# Side-chain swaps in a nanobody designed against a cupin

The target was a cupin from Oceanobacillus: MKIISFEKEYGAFIDTKTTKFTSNRILMDANEIRMGYMYLGNDDKIPFHEALADQLFMIVSGEGWVCGEDENRISLSSGKAAFWKKGEFHAAGTDSQMSALVIEGKNLNSQKVPVLKNVITSY

The starting nanobody, numbered sequentially along its chain, was: QLQLVESGGGLVQAGGSLRLSCTASGSAYAMGWFRQGPGKEREFVAAINVDDGTTYYADSVKGRFTISRDNAKNTLYLQMNSLKSEDTAVYYCAAITDGPLFGYNVWGKGTRVTVSS

The predicted pose of the binder on its target:
Amino acid sequence: MKIISFEKEYGAFIDTKTTKFTSNRILMDANEIRMGYMYLGNDDKIPFHEALADQLFMIVSGEGWVCGEDENRISLSSGKAAFWKKGEFHAAGTDSQMSALVIEGKNLNSQKVPVLKNVITSY
Amino acid sequence: QLQLVESGGGLVQAGGSLRLSCTASGSAYAMGWFRQGPGKEREFVAAINVDDGTTYYADSVKGRFTISRDNAKNTLYLQMNSLKSEDTAVYYCAAITDGPLFGYNVWGKGTRVTVSS
Repeated sequence: MKIISFEKEYGAFIDTKTTKFTSNRILMDANEIRMGYMYLGNDDKIPFHEALADQLFMIVSGEGWVCGEDENRISLSSGKAAFWKKGEFHAAGTDSQMSALVIEGKNLNSQKVPVLKNVITSY
Repeated sequence: QLQLVESGGGLVQAGGSLRLSCTASGSAYAMGWFRQGPGKEREFVAAINVDDGTTYYADSVKGRFTISRDNAKNTLYLQMNSLKSEDTAVYYCAAITDGPLFGYNVWGKGTRVTVSS
């Protein structure tokens, strides 16, 4: 499991004559992508199971926890993501509420998924 | 909703073998076996990715158990060899049906395996 940041501080600042913003590029050119937006309420969880493909679990709002194969829960909040390789056992949940964008596909550990360069911690 | 029906549980001596079967009424993204021993939490045993046939095993069963699937019969198997007393549990068939992101969401009623010394 890798912990990734897509917070503003990891983003590229874009400043043109007409446009100003900070950007984290998530996905550029990938095949066989599945995406879902999940809403978890109090004590909701995704049970411990194997990743069916490479998976990026991006917390968009709220806070929760994630774990890898050792089942040790890591607290995360909005702007943080977990990455699991295909076959890696994992779970996620919340004691309050969170929403997450989940991206699943082949070979998401490539340069086609630029946000994966923002690794904070590997487990 | 998909329904899962296990069979093949029973009493066996240590070192013996059993084969569990699970018949599914429909399609899944993955199927697997879980078990719950006396006074224990339910634990993962083995799984198969339905799309590519990739198999996964808990460390405690590697080299002893084999998961397989007959696509034509929509049946999942668990061949259990070199059984130990610690393998005594209720074995559950489970499936991932709502999408690859949601984990195991359909469960069978279980079949009991007892391994005697």

Every verdict on binding came from a predicted interface, so structures and outcomes alike were computed rather than measured.

Design 1. D51L/L101P was predicted to weaken binding relative to the reference, the best design so far and at this point the starting nanobody. Binder D51, in CDR2, had no steady target partner, whereas L101, in CDR3, lay against target strand residues M38, V102 and E104. The variant could not be placed reliably. Proline may have removed this packing or distorted the loop, although neither swap was tested alone.

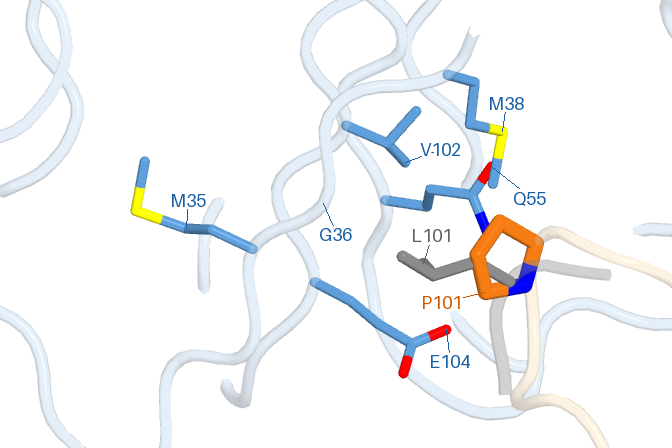
L101P near target M38, V102 and E104, with the old side chain gray, the new one orange and target residues blue. Dashes in these pictures mark polar contacts in a single prediction; the discussion ignores those that don't recur across predictions.

Design 2. The predicted affinity conferred by N49L/Y56E trailed that of the reference. Binder N49 had hydrogen-bonded to the backbone of target L52, and binder Y56, just past CDR2, had rested on target E50, G87 and F89. No dependable pose emerged. Leucine cannot form that hydrogen bond, and glutamate may have been repelled by target E50.

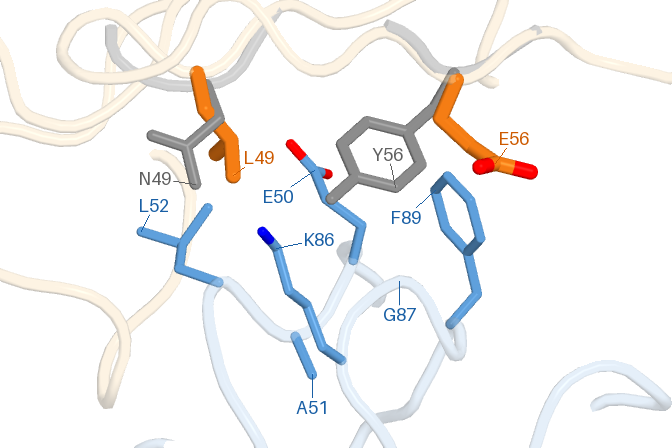
N49L/Y56E with target E50, L52, G87 and F89.

Design 3. A30Y/G103F/Y104W yielded a binder expected to grip the target less firmly than the reference. Binder A30, in CDR1, had contacted target L52. In CDR3, G103 had grazed target I46 and H49, while Y104 met target H49 and hydrogen-bonded to E50. All three swaps added bulk, so crowding was plausible, but the new pose was too uncertain to show it.

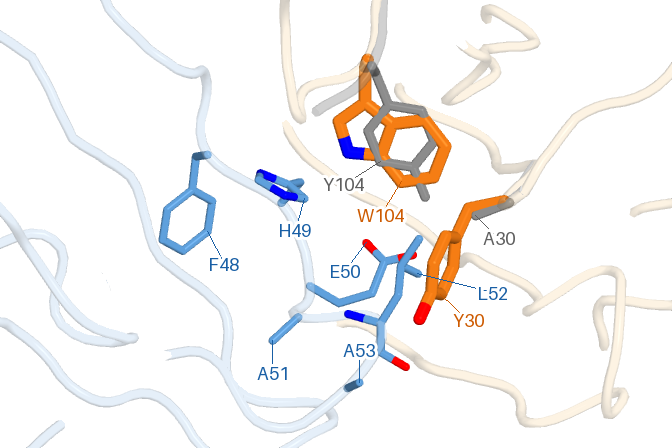
A30Y/Y104W with target H49, E50 and L52.

Design 4. Applied alone, D52W was predicted to be detrimental to binding. Binder D52, in CDR2, had formed a salt bridge with target K86, which an uncharged indole cannot replace. Loss of that pairing may explain why the variant found no clear position on the target.

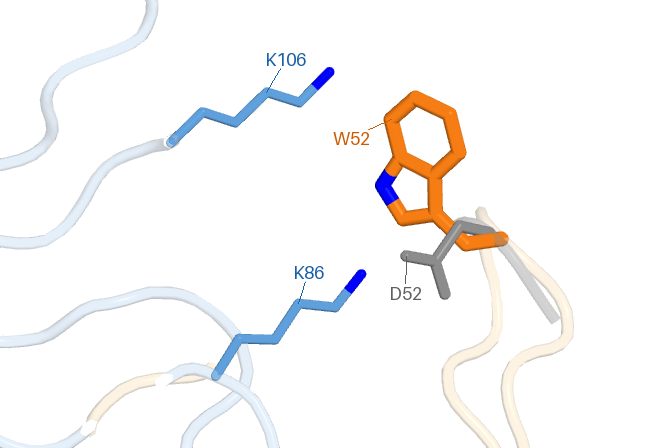
D52W with target K86 and K106.

Design 5. With Y29D/A30L/Y104W, computed affinity fell below that of the reference. Binder Y29 had brushed target L52, and binder A30 had sat against it. The swaps brought a charge and a larger side chain to this nonpolar spot, and also replaced the tyrosine bonded to target E50. Any of these could have hurt, and the new contacts remained unresolved.

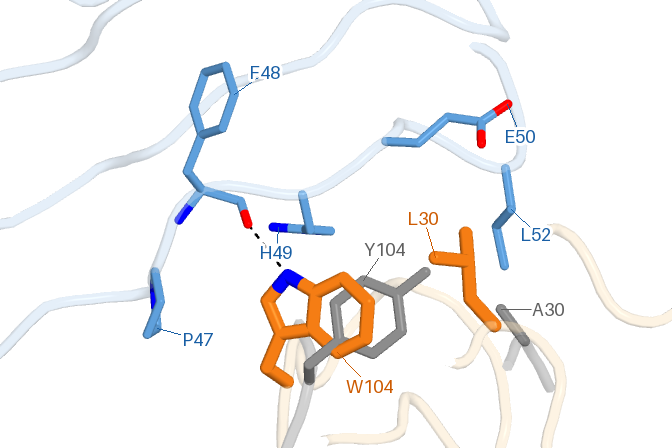
A30L/Y104W with target H49, E50 and L52.

Design 6. Y56R gave a binder predicted to hold the target far more firmly, and it became the reference. The tyrosine had lain on target E50, G87 and F89. Arginine instead packed against target F48, F89 and Y123, formed a salt bridge with E69, and hydrogen-bonded to Y123 and the E69 backbone. Its flat, positively charged guanidinium group probably suited a site combining aromatic rings with an acid. The whole pose also shifted: binder Y29 settled on target L52, binder F34 met target P47, and binder E41 paired with target K45. In exchange, binder A30, D52 and P100 lost their hold on target L52, K86 and R34, respectively.

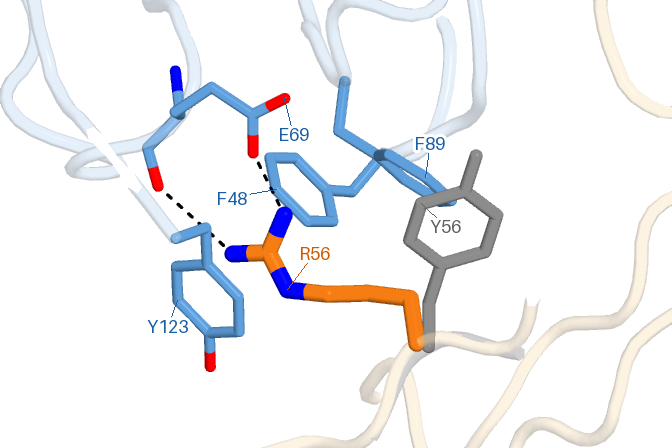
Y56R with target F48, E69, F89 and Y123.

Design 7. Added to this binder, L101Y/F102Y/G103I was predicted to benefit binding, and all three swaps were carried forward. In the shifted pose, the old CDR3 residues had only skimmed target M38 or H49. Binder Y101 now covered target G36, M38 and V102 and hydrogen-bonded to the Y37 backbone. Binder Y102 lay against target R34, L52, A53 and E104, with its own backbone bonded to H49 and E104. Binder I103 reached target I46 and H49, and the backbone of binder G99 gained a hydrogen bond to target R34. The larger side chains seemed to fill a loosely occupied surface, though none could be credited individually.

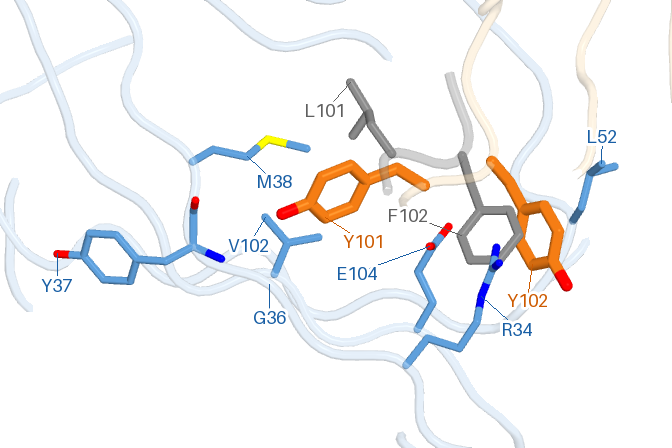
L101Y/F102Y with target R34, Y37, M38, L52 and E104.

Design 8. The modelled affinity conferred by P100W lagged far behind that of the new reference. Binder P100 had made only glancing contact with target R34 and E104, so lost contacts did not explain the result, and the variant had no reliable pose. Proline may have shaped CDR3, or tryptophan may have been too large.

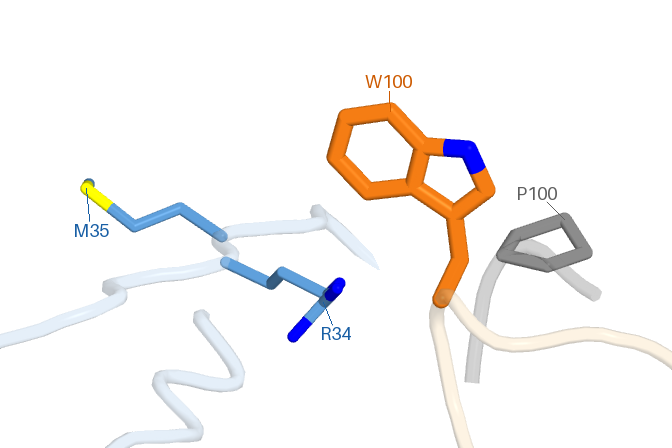
P100W with target R34 and M35.

Design 9. R56V/P100E produced a binder with a far weaker predicted grip and no settled placement. Valine could not reproduce the salt bridge from binder R56 to target E69, and was probably too short to span target F48 and F89. The second swap also put an acid near target E104, so either change may have contributed.

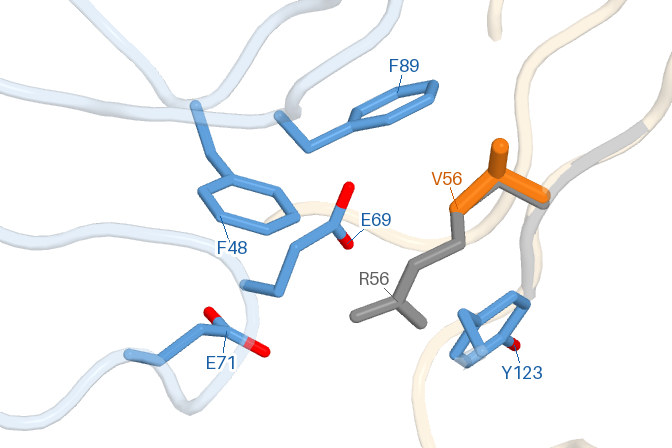
R56V with target F48, E69 and F89.

Design 10. On its own, R56L was predicted to be highly detrimental to binding. Leucine might still have packed against target F48 and F89, but it offered neither a charge nor a side-chain hydrogen bond for E69, and no convincing complex resulted. This single swap suggested that nonpolar bulk was not enough at binder position 56.

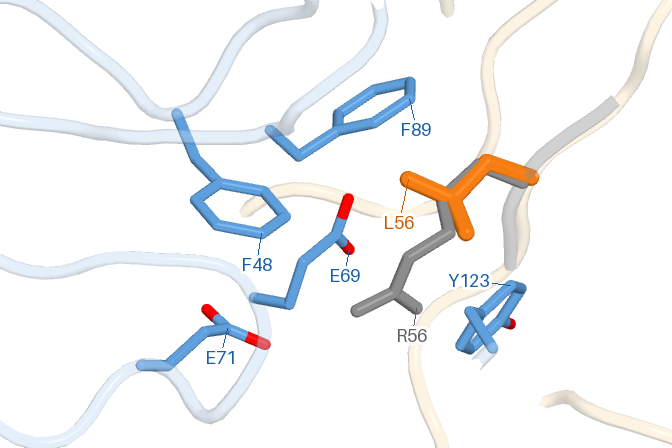
R56L with target F48, E69 and F89.

Design 11. The affinity computed for R56Y/Y101F/Y102G fell far short of the reference. The pose shifted, returning binder Y56 to target E50, G87 and F89 and restoring some starting contacts, including the bridge from binder D52 to target K86. The bonds to target E69 disappeared, as did the packing of binder F34, F44 and A47 on target P47, F48 and F89. Binder F101, lacking the hydroxyl, kept only target G36, and binder G102 kept only a backbone hydrogen bond to target H49. The cost was probably spread across both regions.

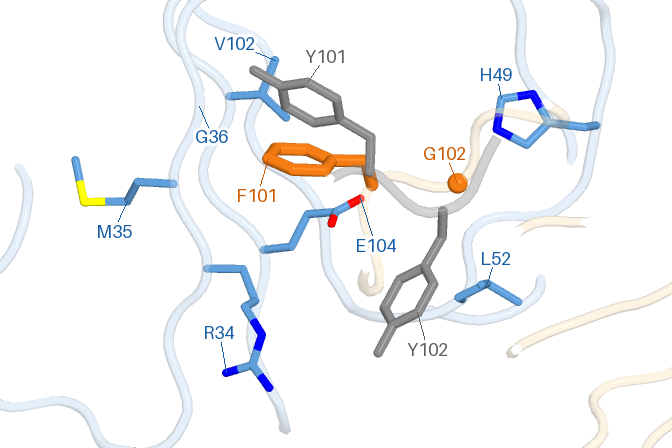
Y101F/Y102G with target R34, G36, H49, L52 and E104.

Design 12. R56A/Y102H yielded a binder expected to hold the target much less firmly, and its position was uncertain. Alanine removed the group that had paired with target E69. Histidine, smaller and more polar than tyrosine, may also have covered target R34, L52, A53 and E104 less well, but its effect was not isolated.

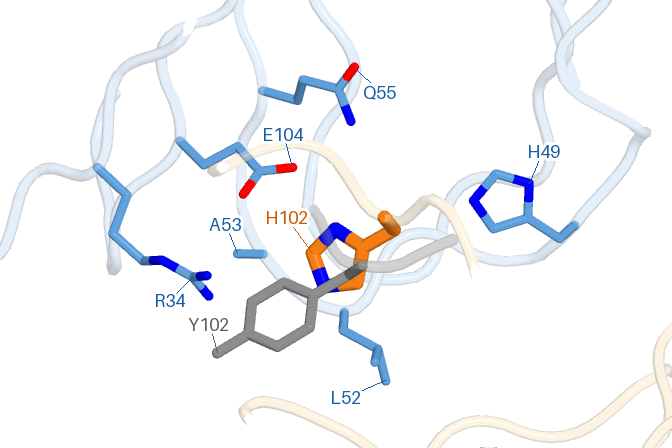
Y102H with target R34, L52, A53 and E104.

Design 13. Y101D/I103V/Y104W was predicted to harm binding severely. Aspartate put a charge where binder Y101 had covered the nonpolar target residues M38 and V102. Valine shortened the side chain that met target I46 and H49, and tryptophan enlarged the ring beside that same histidine. With three changes and no trustworthy pose, the cause stayed open.

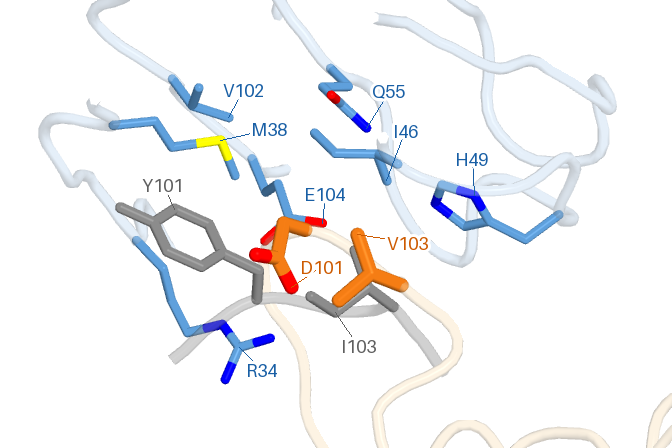
Y101D/I103V with target M38, I46, H49 and V102.

Design 14. The expected affinity of R56G/Y102H/Y104N trailed that of the reference by a wide margin. Glycine deleted the side chain linking target F48, E69 and F89, while the other swaps replaced two tyrosines around target H49 and L52. No clear binding mode was found. Given design 10, losing the arginine may have been sufficient.

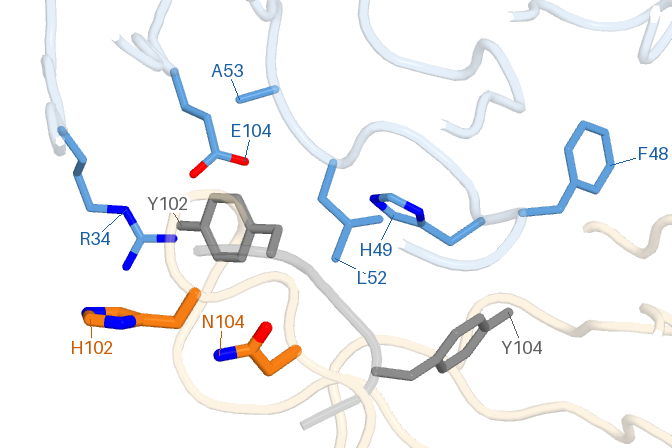
Y102H/Y104N with target R34, H49, L52 and E104.

Design 15. Y104F gave a binder modelled to grip far less firmly than the reference. Binder Y104 had leaned on target H49, and phenylalanine retained the ring, yet the variant could not be positioned with confidence. The contacts did not explain this. The hydroxyl had no evident target partner in the reference, but may have supported the binder's own loop.

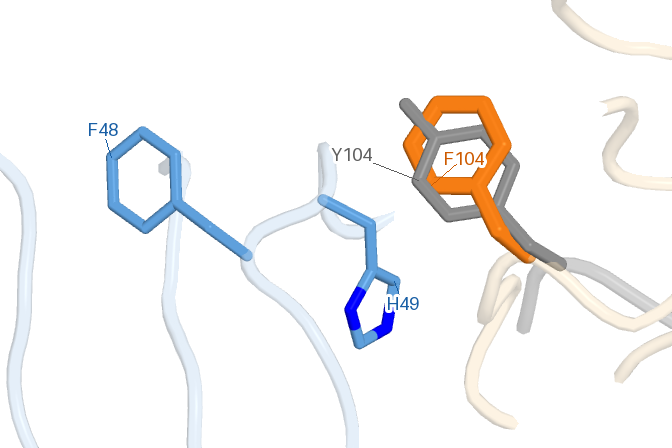
Y104F with target F48 and H49.

Design 16. Applied to the reference, I96D was predicted to be strongly unfavorable for binding. Binder I96, near the start of CDR3, had nestled against target H49 and L52. The new arrangement was unresolved, but burying a carboxylate there would probably have cost both hydration and nonpolar contact.

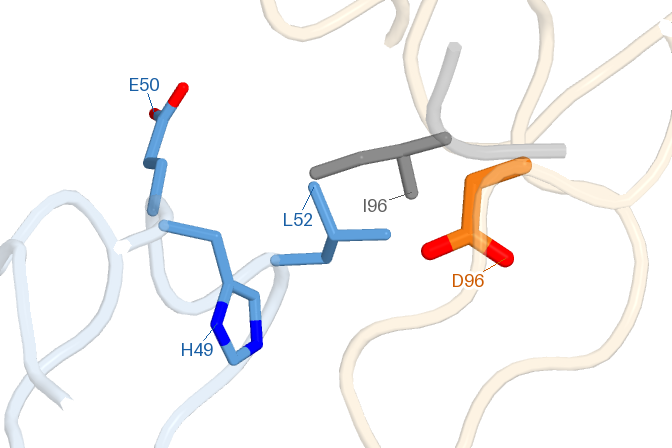
I96D with target H49, E50 and L52.

Design 17. With T54S/I96T/Y101L, predicted affinity lay far below that of the reference. Binder position 54 made no lasting target contact before or after. Binder T96 lost target H49 and scarcely reached L52. Binder L101 still met target M38 and V102 and made a backbone hydrogen bond to E104, but gave up target G36 and Y37. Binder Y102 also lost its backbone bond to target H49. The smaller residues at 96 and 101 may together have loosened CDR3.

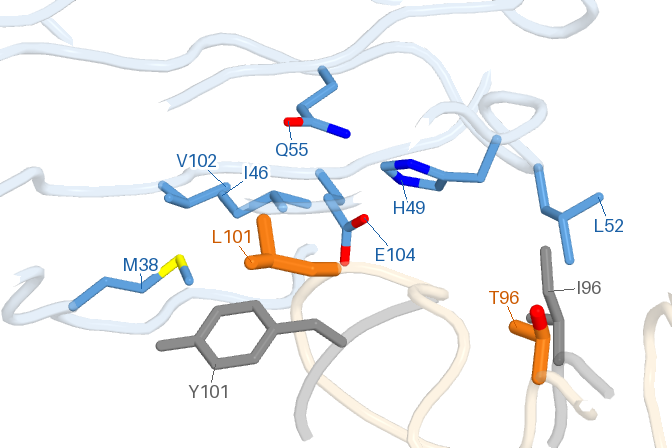
I96T/Y101L with target M38, H49, L52 and V102.

Design 18. R56Y/I103L left the binder with a much weaker computed hold and no well-defined pose. Tyrosine could not supply the salt bridge to target E69, and design 6 suggested that this reversal mattered greatly. Leucine changed the branching beside target I46 and H49, with an effect that could not be separated.

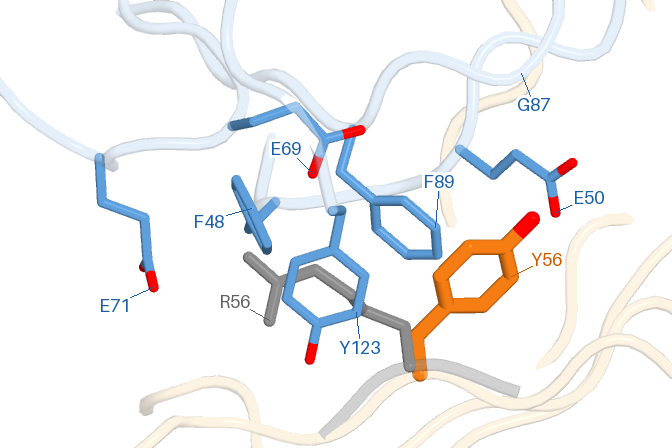
R56Y with target F48, E50, E69 and F89.

Design 19. Y29R/G99R was predicted to improve binding, and both swaps were kept. Binder R29 rested on target L52 as the tyrosine had, presumably through its aliphatic stem. Binder R99 only grazed target R34, losing the backbone hydrogen bond made by glycine, while binder D98 exchanged its salt bridge with that target arginine for a backbone hydrogen bond. These contacts did not readily explain the gain. Added positive charge may have suited a site with several glutamates.

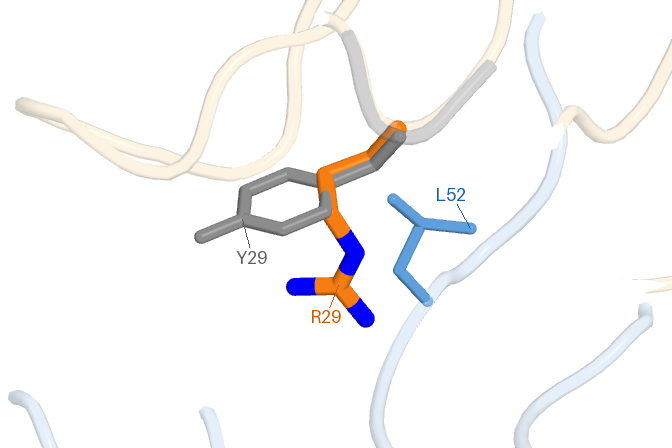
Y29R with target L52.

Design 19 was the best overall. It carried Y29R/Y56R/G99R/L101Y/F102Y/G103I, had a confidently modelled interface, and was predicted to bind far better than the starting nanobody.

Its sequence was: QLQLVESGGGLVQAGGSLRLSCTASGSARAMGWFRQGPGKEREFVAAINVDDGTTRYADSVKGRFTISRDNAKNTLYLQMNSLKSEDTAVYYCAAITDRPYYIYNVWGKGTRVTVSS

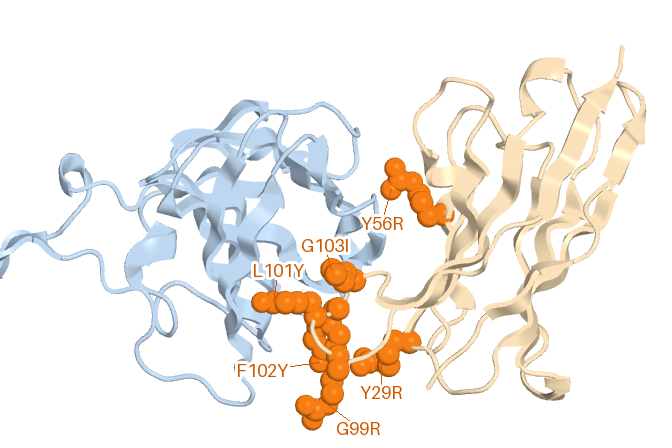
The whole final complex, with the target pale blue, the binder pale orange and side chains differing from the start as orange spheres.

Against this target, the predictions most clearly favored arginine at binder position 56, where one side chain could lie on target F48 and F89 and pair with E69. Tyrosine and leucine were both far poorer there. In the favored pose, binder framework residues F34, F44, A47 and W107 covered the target's P47, F48 and F89, binder E41 paired with target K45, and binder N49 hydrogen-bonded to target E50.

In CDR3, the predictions favored nonpolar I96 and I103 around target H49, tyrosine at 101 to cover target M38 and V102 and reach the Y37 backbone, and tyrosine at 102 against target R34, L52 and E104. Support for binder positions 101 to 103 came only from grouped swaps, as did support for the arginines at 29 and 99. The models argued against aspartate at binder position 96, tryptophan in place of P100 and removal of the Y104 hydroxyl, the last two showing that even a residue with modest contacts could be costly to change.